Mutations in an antibody Fv directed at the YhcZ helix-turn-helix domain

The target is the LuxR-type helix-turn-helix domain of YhcZ, an uncharacterized transcriptional regulatory protein from Bacillus subtilis.

Target sequence: EKEKYYQLTRREKDVLTEIANGKSNKEIAAALFISEKTVKTHVSNLLAKLEVADRTQAALFAVKYN

Starting Fv, numbered sequentially along each chain: VH: QVQLVQSGAEVKKPGSSVKVSCKASGGTFDKSEISWVRQAPGQGLEYLGYILTRSGLTRYNQKFKGRVTITADKSTSTAYMELSSLRSEDTAVYYCARTLLRKDDETTMAYWGQGTMVTVSS VL: DVVMTQSPLSLPVTLGQPASISCRSSQSLLDVFGNNLLYWFQQRPGQSPRRLIYKASNRSSGVPDRFSGSGSGTDFTLKISRVEAEDVGVYYCMQDLMTPFTFGQGTKLEIK

The two are predicted to dock like this:
């Protein structure tokens, strides 16, 4: 729900936006100038906070609330 | 050297819009986060939003949702902030601030423009 | 929104004496990498803000070593070991862990 989205850090929100744009972890890392390891950490945390199973569910969440 | 130069002061009527520019030099423009911050006379600092210049990704303070638009033009190395439906309480100095996106350097809002006074009066 | 609370809001100081400004956040500013995303800015009269401290304790380039930042989690402090006339101005803390970025109310430092 909306409350889960608002609990994301600003970097988790940036990563989520790029997931919704169809980018891979490598592409997100390049776009945000961070390491792939850092991207993976943000992805893991945002999936847990949103309580969704995978990137597809996360992307759908982002389209609804971004 | 990194430098941010903003457009000049503006006087606006309530209900109108203002668009402030922020021209950046130094560093690669598309490796920037440009933030906008305002300060009403005698008051503190208030954040409006930011843009990531490479992707065009924007994020706004919800307080201003629907009234603030932040854009960037890579060809001129210039960011813009437009505030619509102006009210007297929007009278403030508007600043841009820049973060250089680098993996091994910390520059969060390290570089500030000179500020642009926007006065809203009838 | 993360609320940033500064104290004191007014700080008269004798030249050469130390000054200390407190900033408290309504939630932890510690990110998953162990960084405290807390920043201190100085605004001299008539000027744009200038970043003094980033990530709680790191001095920006060109900032005198009489300025130091400390703290973690929710409680942070800016210290000036010996106040000089040029230090007059308003000091703000800020966080960028969460959107919107939020500032403290400001602490006005004056020479008495």
């Amino acid at each position: 729900e909306k409350e889960k989205y608002y609990q994301l850090t600003r970097r988790e929100k940036d990563v989520l936006t790029e997931i919704a744009n169809g980018k891979s972890n490598k592409e997100i890392a390049a776009a945000l100038f961070i390491s792939e390891k850092t991207v993976k950490t943000h992805v893991s945390n945002l999936l847990a906070k949103l309580e969704v199973a995978d990137r597809t569910q996360a992307a759908l969440f982002a389209v609804k609330y971004n | 050297q990194v430098q941010l130069v903003q457009s000049g002061a503006e006087v606006k009527k309530p209900g109108s819009s203002v668009k402030v520019s922020c021209k950046a030099s130094g560093g690669t423009f598309d490796k920037s986060e440009i933030s906008w911050v305002r300060q009403a006379p005698g008051q503190g600092l208030e954040y409006l939003g930011y843009i990531l210049t490479r992707s065009g990704l924007t994020r706004y303070n919800q307080k201003f949702k629907g009234r603030v638009t932040i854009t960037a033009d890579k060809s001129t190395s210039t960011a813009y902030m437009e505030l619509s439906s102006l009210r007297s309480e929007d009278t403030a100095v508007y600043y841009c601030a820049r973060t250089l996106l680098r993996k091994d350097d910390e520059t969060t809002m390290a570089y500030w423009g000179q500020g642009t006074m926007v006065t809203v009066s009838s | 929104d993360v609320v940033m609370t500064q104290s004191p809001l007014s700080l008269p100081v004798t030249l050469g004496q130390p000054a200390s400004i407190s900033c408290r956040s309504s939630q932890s500013l510690l990110d998953v990498f162990g960084n405290n995303l807390l920043y201190w800015f100085q605004q001299r009269p008539g000027q744009s803000p200038r970043r003094l401290i980033y990530k709680a304790s790191n001095r920006s380039s060109g900032v005198p070593d009489r300025f130091s930042g400390s703290g973690s989690g929710t409680d942070f402090t800016l210290k000036i070991s010996r106040v000089e006339a040029e230090d007059v101005g308003v000091y703000y803390c800020m966080q960028d862990l969460m959107t919107p970025f939020t500032f403290g109310q400001g602490t006005k430092l004056e020479i008495k």

All structures and effects are computational predictions, with no laboratory measurement behind them.

1. The first round tests heavy K31→R/L52→I/K103→I. Heavy K31 rests on target F33, heavy L52 grazes target D14 and L32, and heavy K103, in CDR-H3, skims target F33, I34 and S35. Relative to the starting design, the mutations strengthen the predicted association, and the variant becomes the parent sequence. Heavy R31 stays on target F33, and heavy I52 remains peripheral. Heavy I103 settles against target F33, I34 and S35, while neighbouring heavy D104 gains hydrogen bonds to that segment's backbone. A nonpolar side chain probably suits this patch better than lysine, although no mutation is isolated.

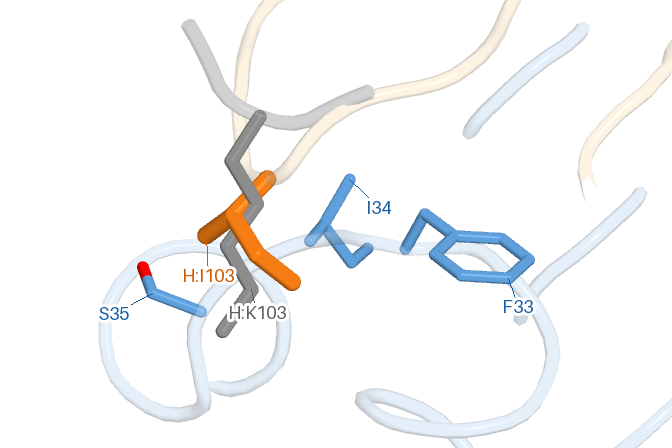
Heavy K103→I is shown with target F33, I34 and S35, with the old side chain gray, the new one orange and the target residues blue. Here and below, any dashes link polar atoms that lie close in one sampled model; a bond that most other predictions lack is treated as absent in the text.

2. Heavy L100→I/E106→M is combined with light S60→D. Of the original residues, only heavy E106 engages the target, through salt bridges to R10 and R11. Predicted affinity is slightly higher, and this variant becomes the parent sequence. Heavy M106 lies against target R11, while the other new residues make no stable contact. Packing along the arginine may compensate for the lost charge pairing, but indirect effects of the other mutations are also possible.

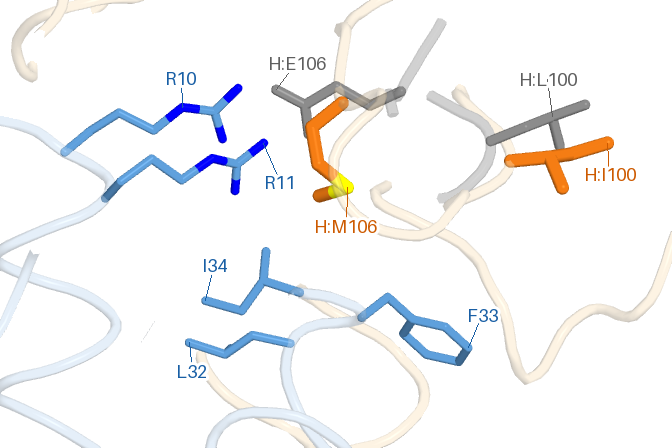
Heavy E106→M/L100→I is shown with target R10, R11, L32, F33 and I34.

3. Heavy D30→S/M106→E is combined with light D60→S. In the parent sequence, heavy D30 brushes target F33, heavy M106 contacts target R11, and light D60 has no lasting partner. The set seems to hurt predicted binding slightly and is dropped. Neither serine engages the target. Heavy E106 regains a salt bridge to target R11, and heavy E33 sits near the like charge of target D14. That repulsion may contribute, and the restored salt bridge brings no evident advantage.

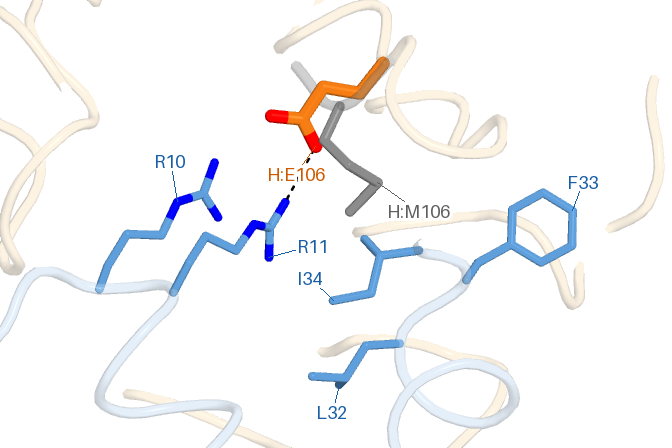
Heavy M106→E is shown with target R10, R11, L32, F33 and I34.

4. Heavy D30→S/R54→L alters residues around target F33, which heavy D30 grazes and heavy R54 presses against. Following these mutations, the modelled complex shows essentially unchanged binding, and the parent sequence stays. Heavy S30 makes no stable contact, while heavy L54 still meets target F33. The ring appears to accept leucine about as readily as the hydrocarbon part of arginine.

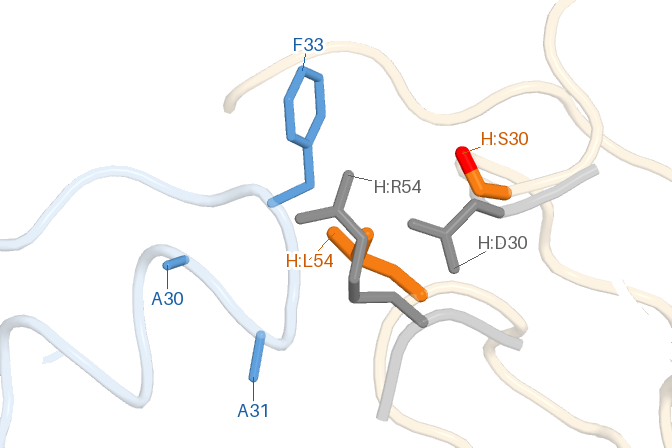
Heavy R54→L/D30→S is shown with target A30, A31 and F33.

5. This round pairs heavy R31→K/M106→P with light F101→W. The original residues lie against target F33, R11 and R10, respectively. With the parent sequence as the baseline, predicted affinity stays about level, and the variant is not adopted. Heavy K31 and light W101 preserve their predecessors' contacts, but heavy P106 hardly reaches target R11. Contacts gained elsewhere, including hydrogen bonds from heavy S55 to target E18 and from heavy K65 to the target N66 backbone, may offset that loss.

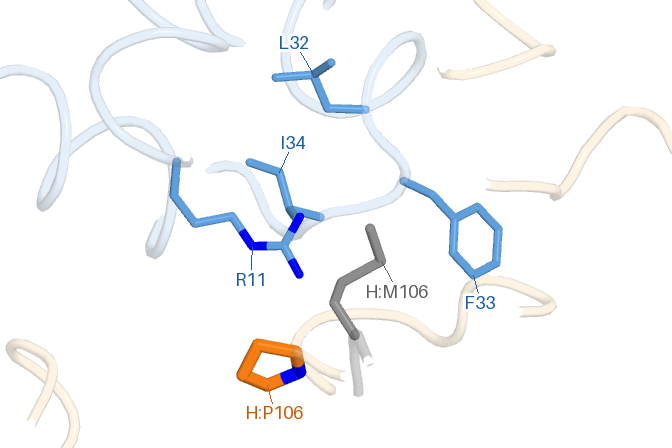
Heavy M106→P is shown with target R11, L32, F33 and I34.

6. Heavy D105→G/M106→F is tested with light M98→K. Heavy D105 has no stable partner, heavy M106 rests on target R11, and light M98 lies along target Q7, L8 and T9. Predicted recognition of the target is intact but no better, so the parent sequence is retained. Heavy G105 remains unengaged, and heavy F106 contacts target T38. Light K98 only skims target residues 6 to 10, and light T99 stops packing against target R10. The new aromatic contact may balance a looser CDR-L3.

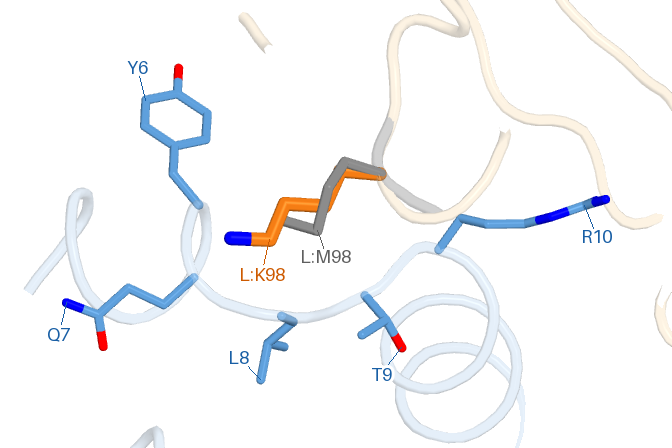
Light M98→K is shown with target Y6, Q7, L8, T9 and R10.

7. Heavy L101→E/I103→T is combined with light T99→Y. Heavy L101 and I103 both contact target F33, with the latter also reaching I34, while light T99 lies against target R10 and hydrogen-bonds to K13. Relative to the parent sequence, the mutations weaken the predicted association and are discarded. Heavy E101 disengages, heavy T103 keeps only target I34, and light Y99 barely reaches its former partners. Polar residues probably cover target F33 poorly, though the lost light-chain hydrogen bond may matter too.

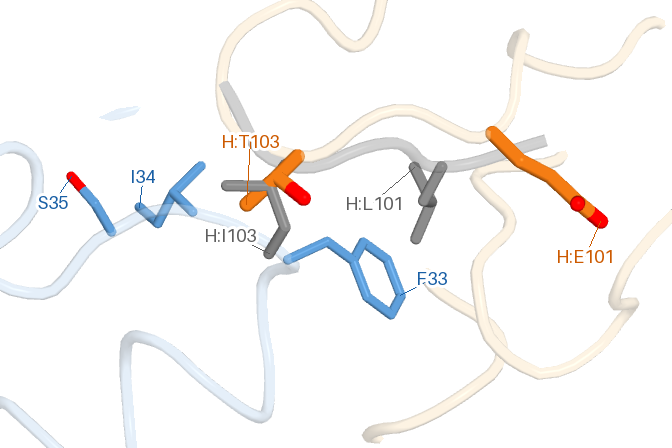
Heavy I103→T/L101→E is shown with target F33, I34 and S35.

8. Heavy T99→S and light L37→R change CDR-H3 and CDR-L1 residues that lack stable target contacts. The variant's computed affinity is slightly higher, and it becomes the parent sequence. Neither new residue engages the target. Heavy Y50 gains a hydrogen bond to target R10, whereas light D96 loses its backbone hydrogen bond to that arginine and light F33 loses its packing with target T41 and H42. These mixed shifts do not clearly explain the gain.

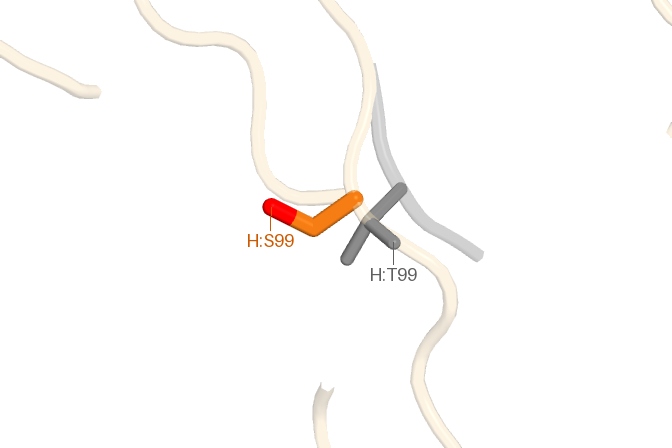
Heavy T99→S is shown, with no target residue near enough to be drawn.

9. Heavy R59→H/I103→F/D104→R spans CDR-H2 and CDR-H3. Heavy R59 forms a salt bridge with target D14 and hydrogen bonds to target Y5, T17 and the K13 backbone. Heavy I103 covers target F33 and I34, and heavy D104 hydrogen-bonds to target S35, T38 and the F33 backbone. The set appears to hurt predicted binding severely and is rejected. Heavy H59 keeps only packing with target K13 and a hydrogen bond to D14, heavy F103 disengages, and heavy R104 merely rests on target I34. Disruption of both polar networks is a likely cause, since histidine lacks arginine's reach and arginine cannot replace aspartate as a hydrogen-bond acceptor.

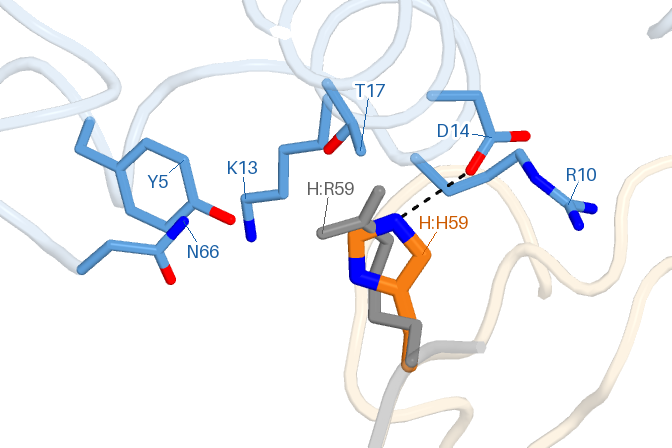
Heavy R59→H is shown with target Y5, R10, K13, D14, T17 and N66.

10. Heavy R31→F/R54→M is paired with light V32→S. Both arginines contact target F33, heavy R54 also hydrogen-bonds to the target A30 backbone, and light V32 touches target H42. After these changes, the complex shows slightly impaired binding in the prediction, and the parent sequence stands. Heavy F31 and M54 still meet target F33, and light S32 hydrogen-bonds to target N45. The small cost may reflect the missing bond to target A30, or the loss of contacts between heavy Y50 and target R10 and between heavy I103 and target F33.

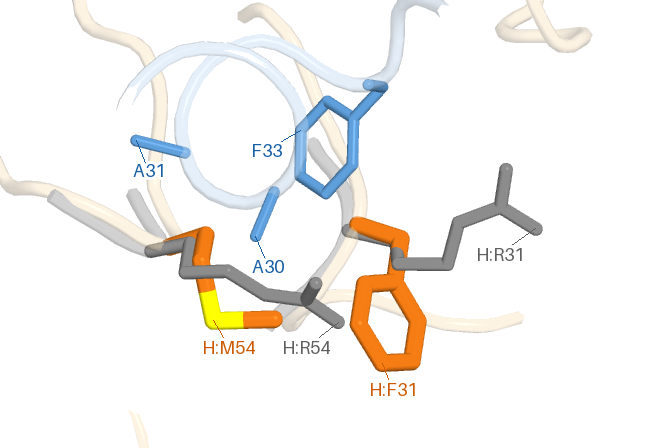
Heavy R54→M/R31→F is shown with target A30, A31 and F33.

11. This round joins heavy Y50→H/R54→V with light M98→L. Heavy Y50 packs against and hydrogen-bonds to target R10 and D14, heavy R54 engages target A30 and F33, and light M98 follows target Q7 to T9. Against the parent sequence, the mutations lower predicted affinity and are not kept. Heavy H50 only grazes target R10, heavy V54 retains target F33 without the bond to A30, and light L98 makes only glancing contact. Because rounds 4 and 6 tolerate other changes at heavy 54 and light 98, the shorter ring at heavy 50 is the leading suspect.

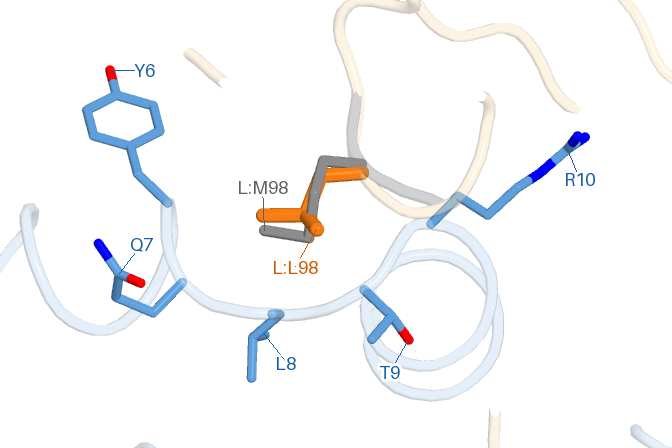
Light M98→L is shown with target Y6, Q7, L8, T9 and R10.

12. Heavy M106→P and light F101→W are tested as a pair. Both original residues contact target R10, and the methionine also reaches target R11. Predicted recognition is far poorer in this variant, which is discarded. Heavy P106 scarcely meets target R11, light W101 only brushes target R10, and heavy D104 loses its backbone bond to target F33 and its packing with I34. Proline may distort CDR-H3 here, yet round 5 tolerates the same pair alongside heavy R31→K and before the round 8 mutations. The effect therefore seems to depend on the surrounding sequence.

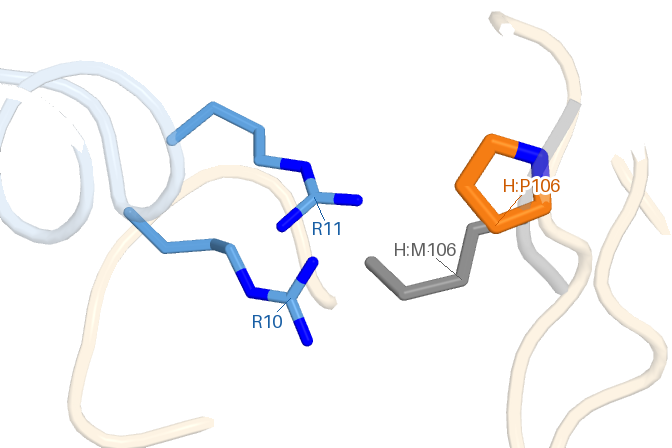
Heavy M106→P is shown with target R10 and R11.

13. The mutations are heavy Y50→Q/I103→Y/M106→W. Heavy Y50 bridges target R10 and D14, heavy I103 covers target F33 and I34, and heavy M106 lies against target R10 and R11. Relative to the parent sequence, the predicted association is greatly weakened, and the variant is dropped. Heavy W106 contacts target R11 and F33 and hydrogen-bonds to the L32 backbone, but heavy Q50 and Y103 only graze target R10 and S35, respectively. The tryptophan's contacts apparently cannot replace those lost, and its bulk may itself displace neighbours.

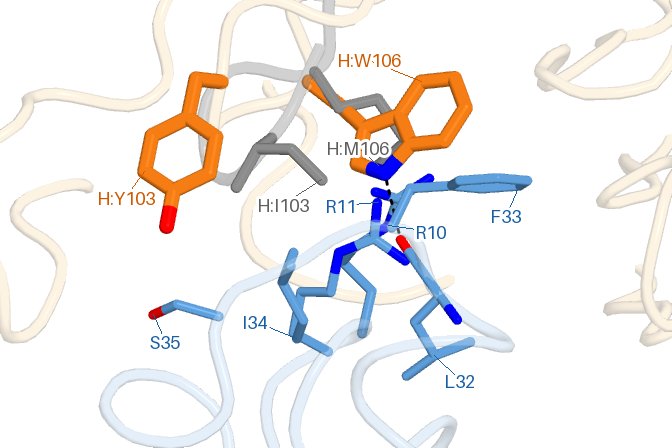
Heavy M106→W/I103→Y is shown with target R10, R11, L32, F33, I34 and S35.

14. Heavy R59→M/D104→Y replaces the arginine bonded to target Y5, K13, D14 and T17 and the aspartate bonded to target F33, S35 and T38. Expected affinity is far lower than for the parent sequence, which is retained. Heavy M59 keeps only packing with target K13, heavy Y104 has no stable contact, and heavy I103 comes away from target F33 and I34. As in round 9, lost polar contacts probably explain the decline, although neither round separates heavy 59 from heavy 104.

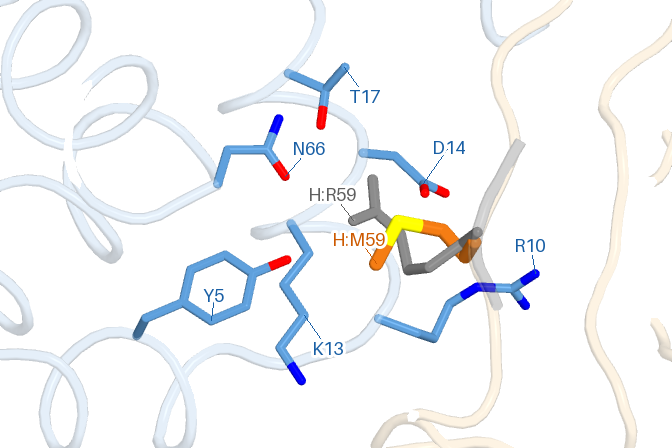
Heavy R59→M is shown with target Y5, R10, K13, D14, T17 and N66.

The best design is the parent sequence established in round 8, carrying heavy K31→R/L52→I/T99→S/L100→I/K103→I/E106→M and light L37→R/S60→D. It is predicted to bind far better than the starting Fv, and its interface is modelled with confidence.

Final design: VH: QVQLVQSGAEVKKPGSSVKVSCKASGGTFDRSEISWVRQAPGQGLEYLGYIITRSGLTRYNQKFKGRVTITADKSTSTAYMELSSLRSEDTAVYYCARSILRIDDMTTMAYWGQGTMVTVSS VL: DVVMTQSPLSLPVTLGQPASISCRSSQSLLDVFGNNRLYWFQQRPGQSPRRLIYKASNRDSGVPDRFSGSGSGTDFTLKISRVEAEDVGVYYCMQDLMTPFTFGQGTKLEIK

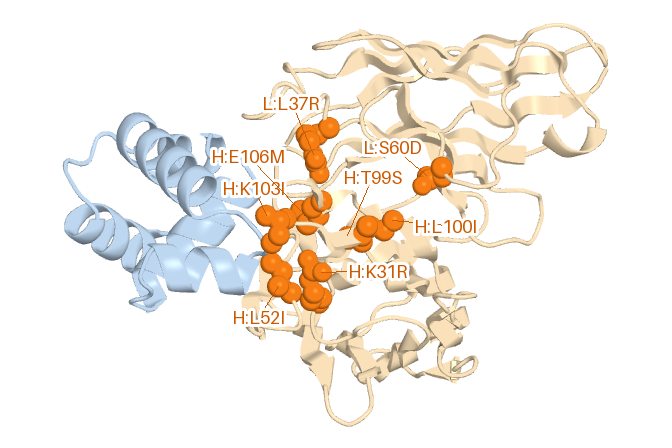
The final complex is shown with the target pale blue, the binder pale orange and the side chains that differ from the start as orange spheres.

The predictions favor a binder that combines polar anchors with nonpolar cover. On the target helix bearing R10, K13, D14 and T17, they favor tyrosine at heavy 50 and arginine at heavy 59, supported by a salt bridge from heavy E33 to target R10. Light L97, M98, T99 and F101 line the start of that helix and the preceding loop. At target F33 to S35, they favor aliphatic residues at heavy 101 and 103 beside a hydrogen-bonding aspartate at heavy 104. Methionine at heavy 106 is a modest preference, while heavy 31 and 54 maintain contact with target F33 through varied side chains.

The predictions disfavor replacing heavy Y50, R59 or D104, placing a charge at heavy 101, or putting polar or aromatic residues at heavy 103. Tyrosine at light 99 is also suspect, as is proline at heavy 106 combined with tryptophan at light 101. Because every round changes several residues, these single-position preferences remain inferences.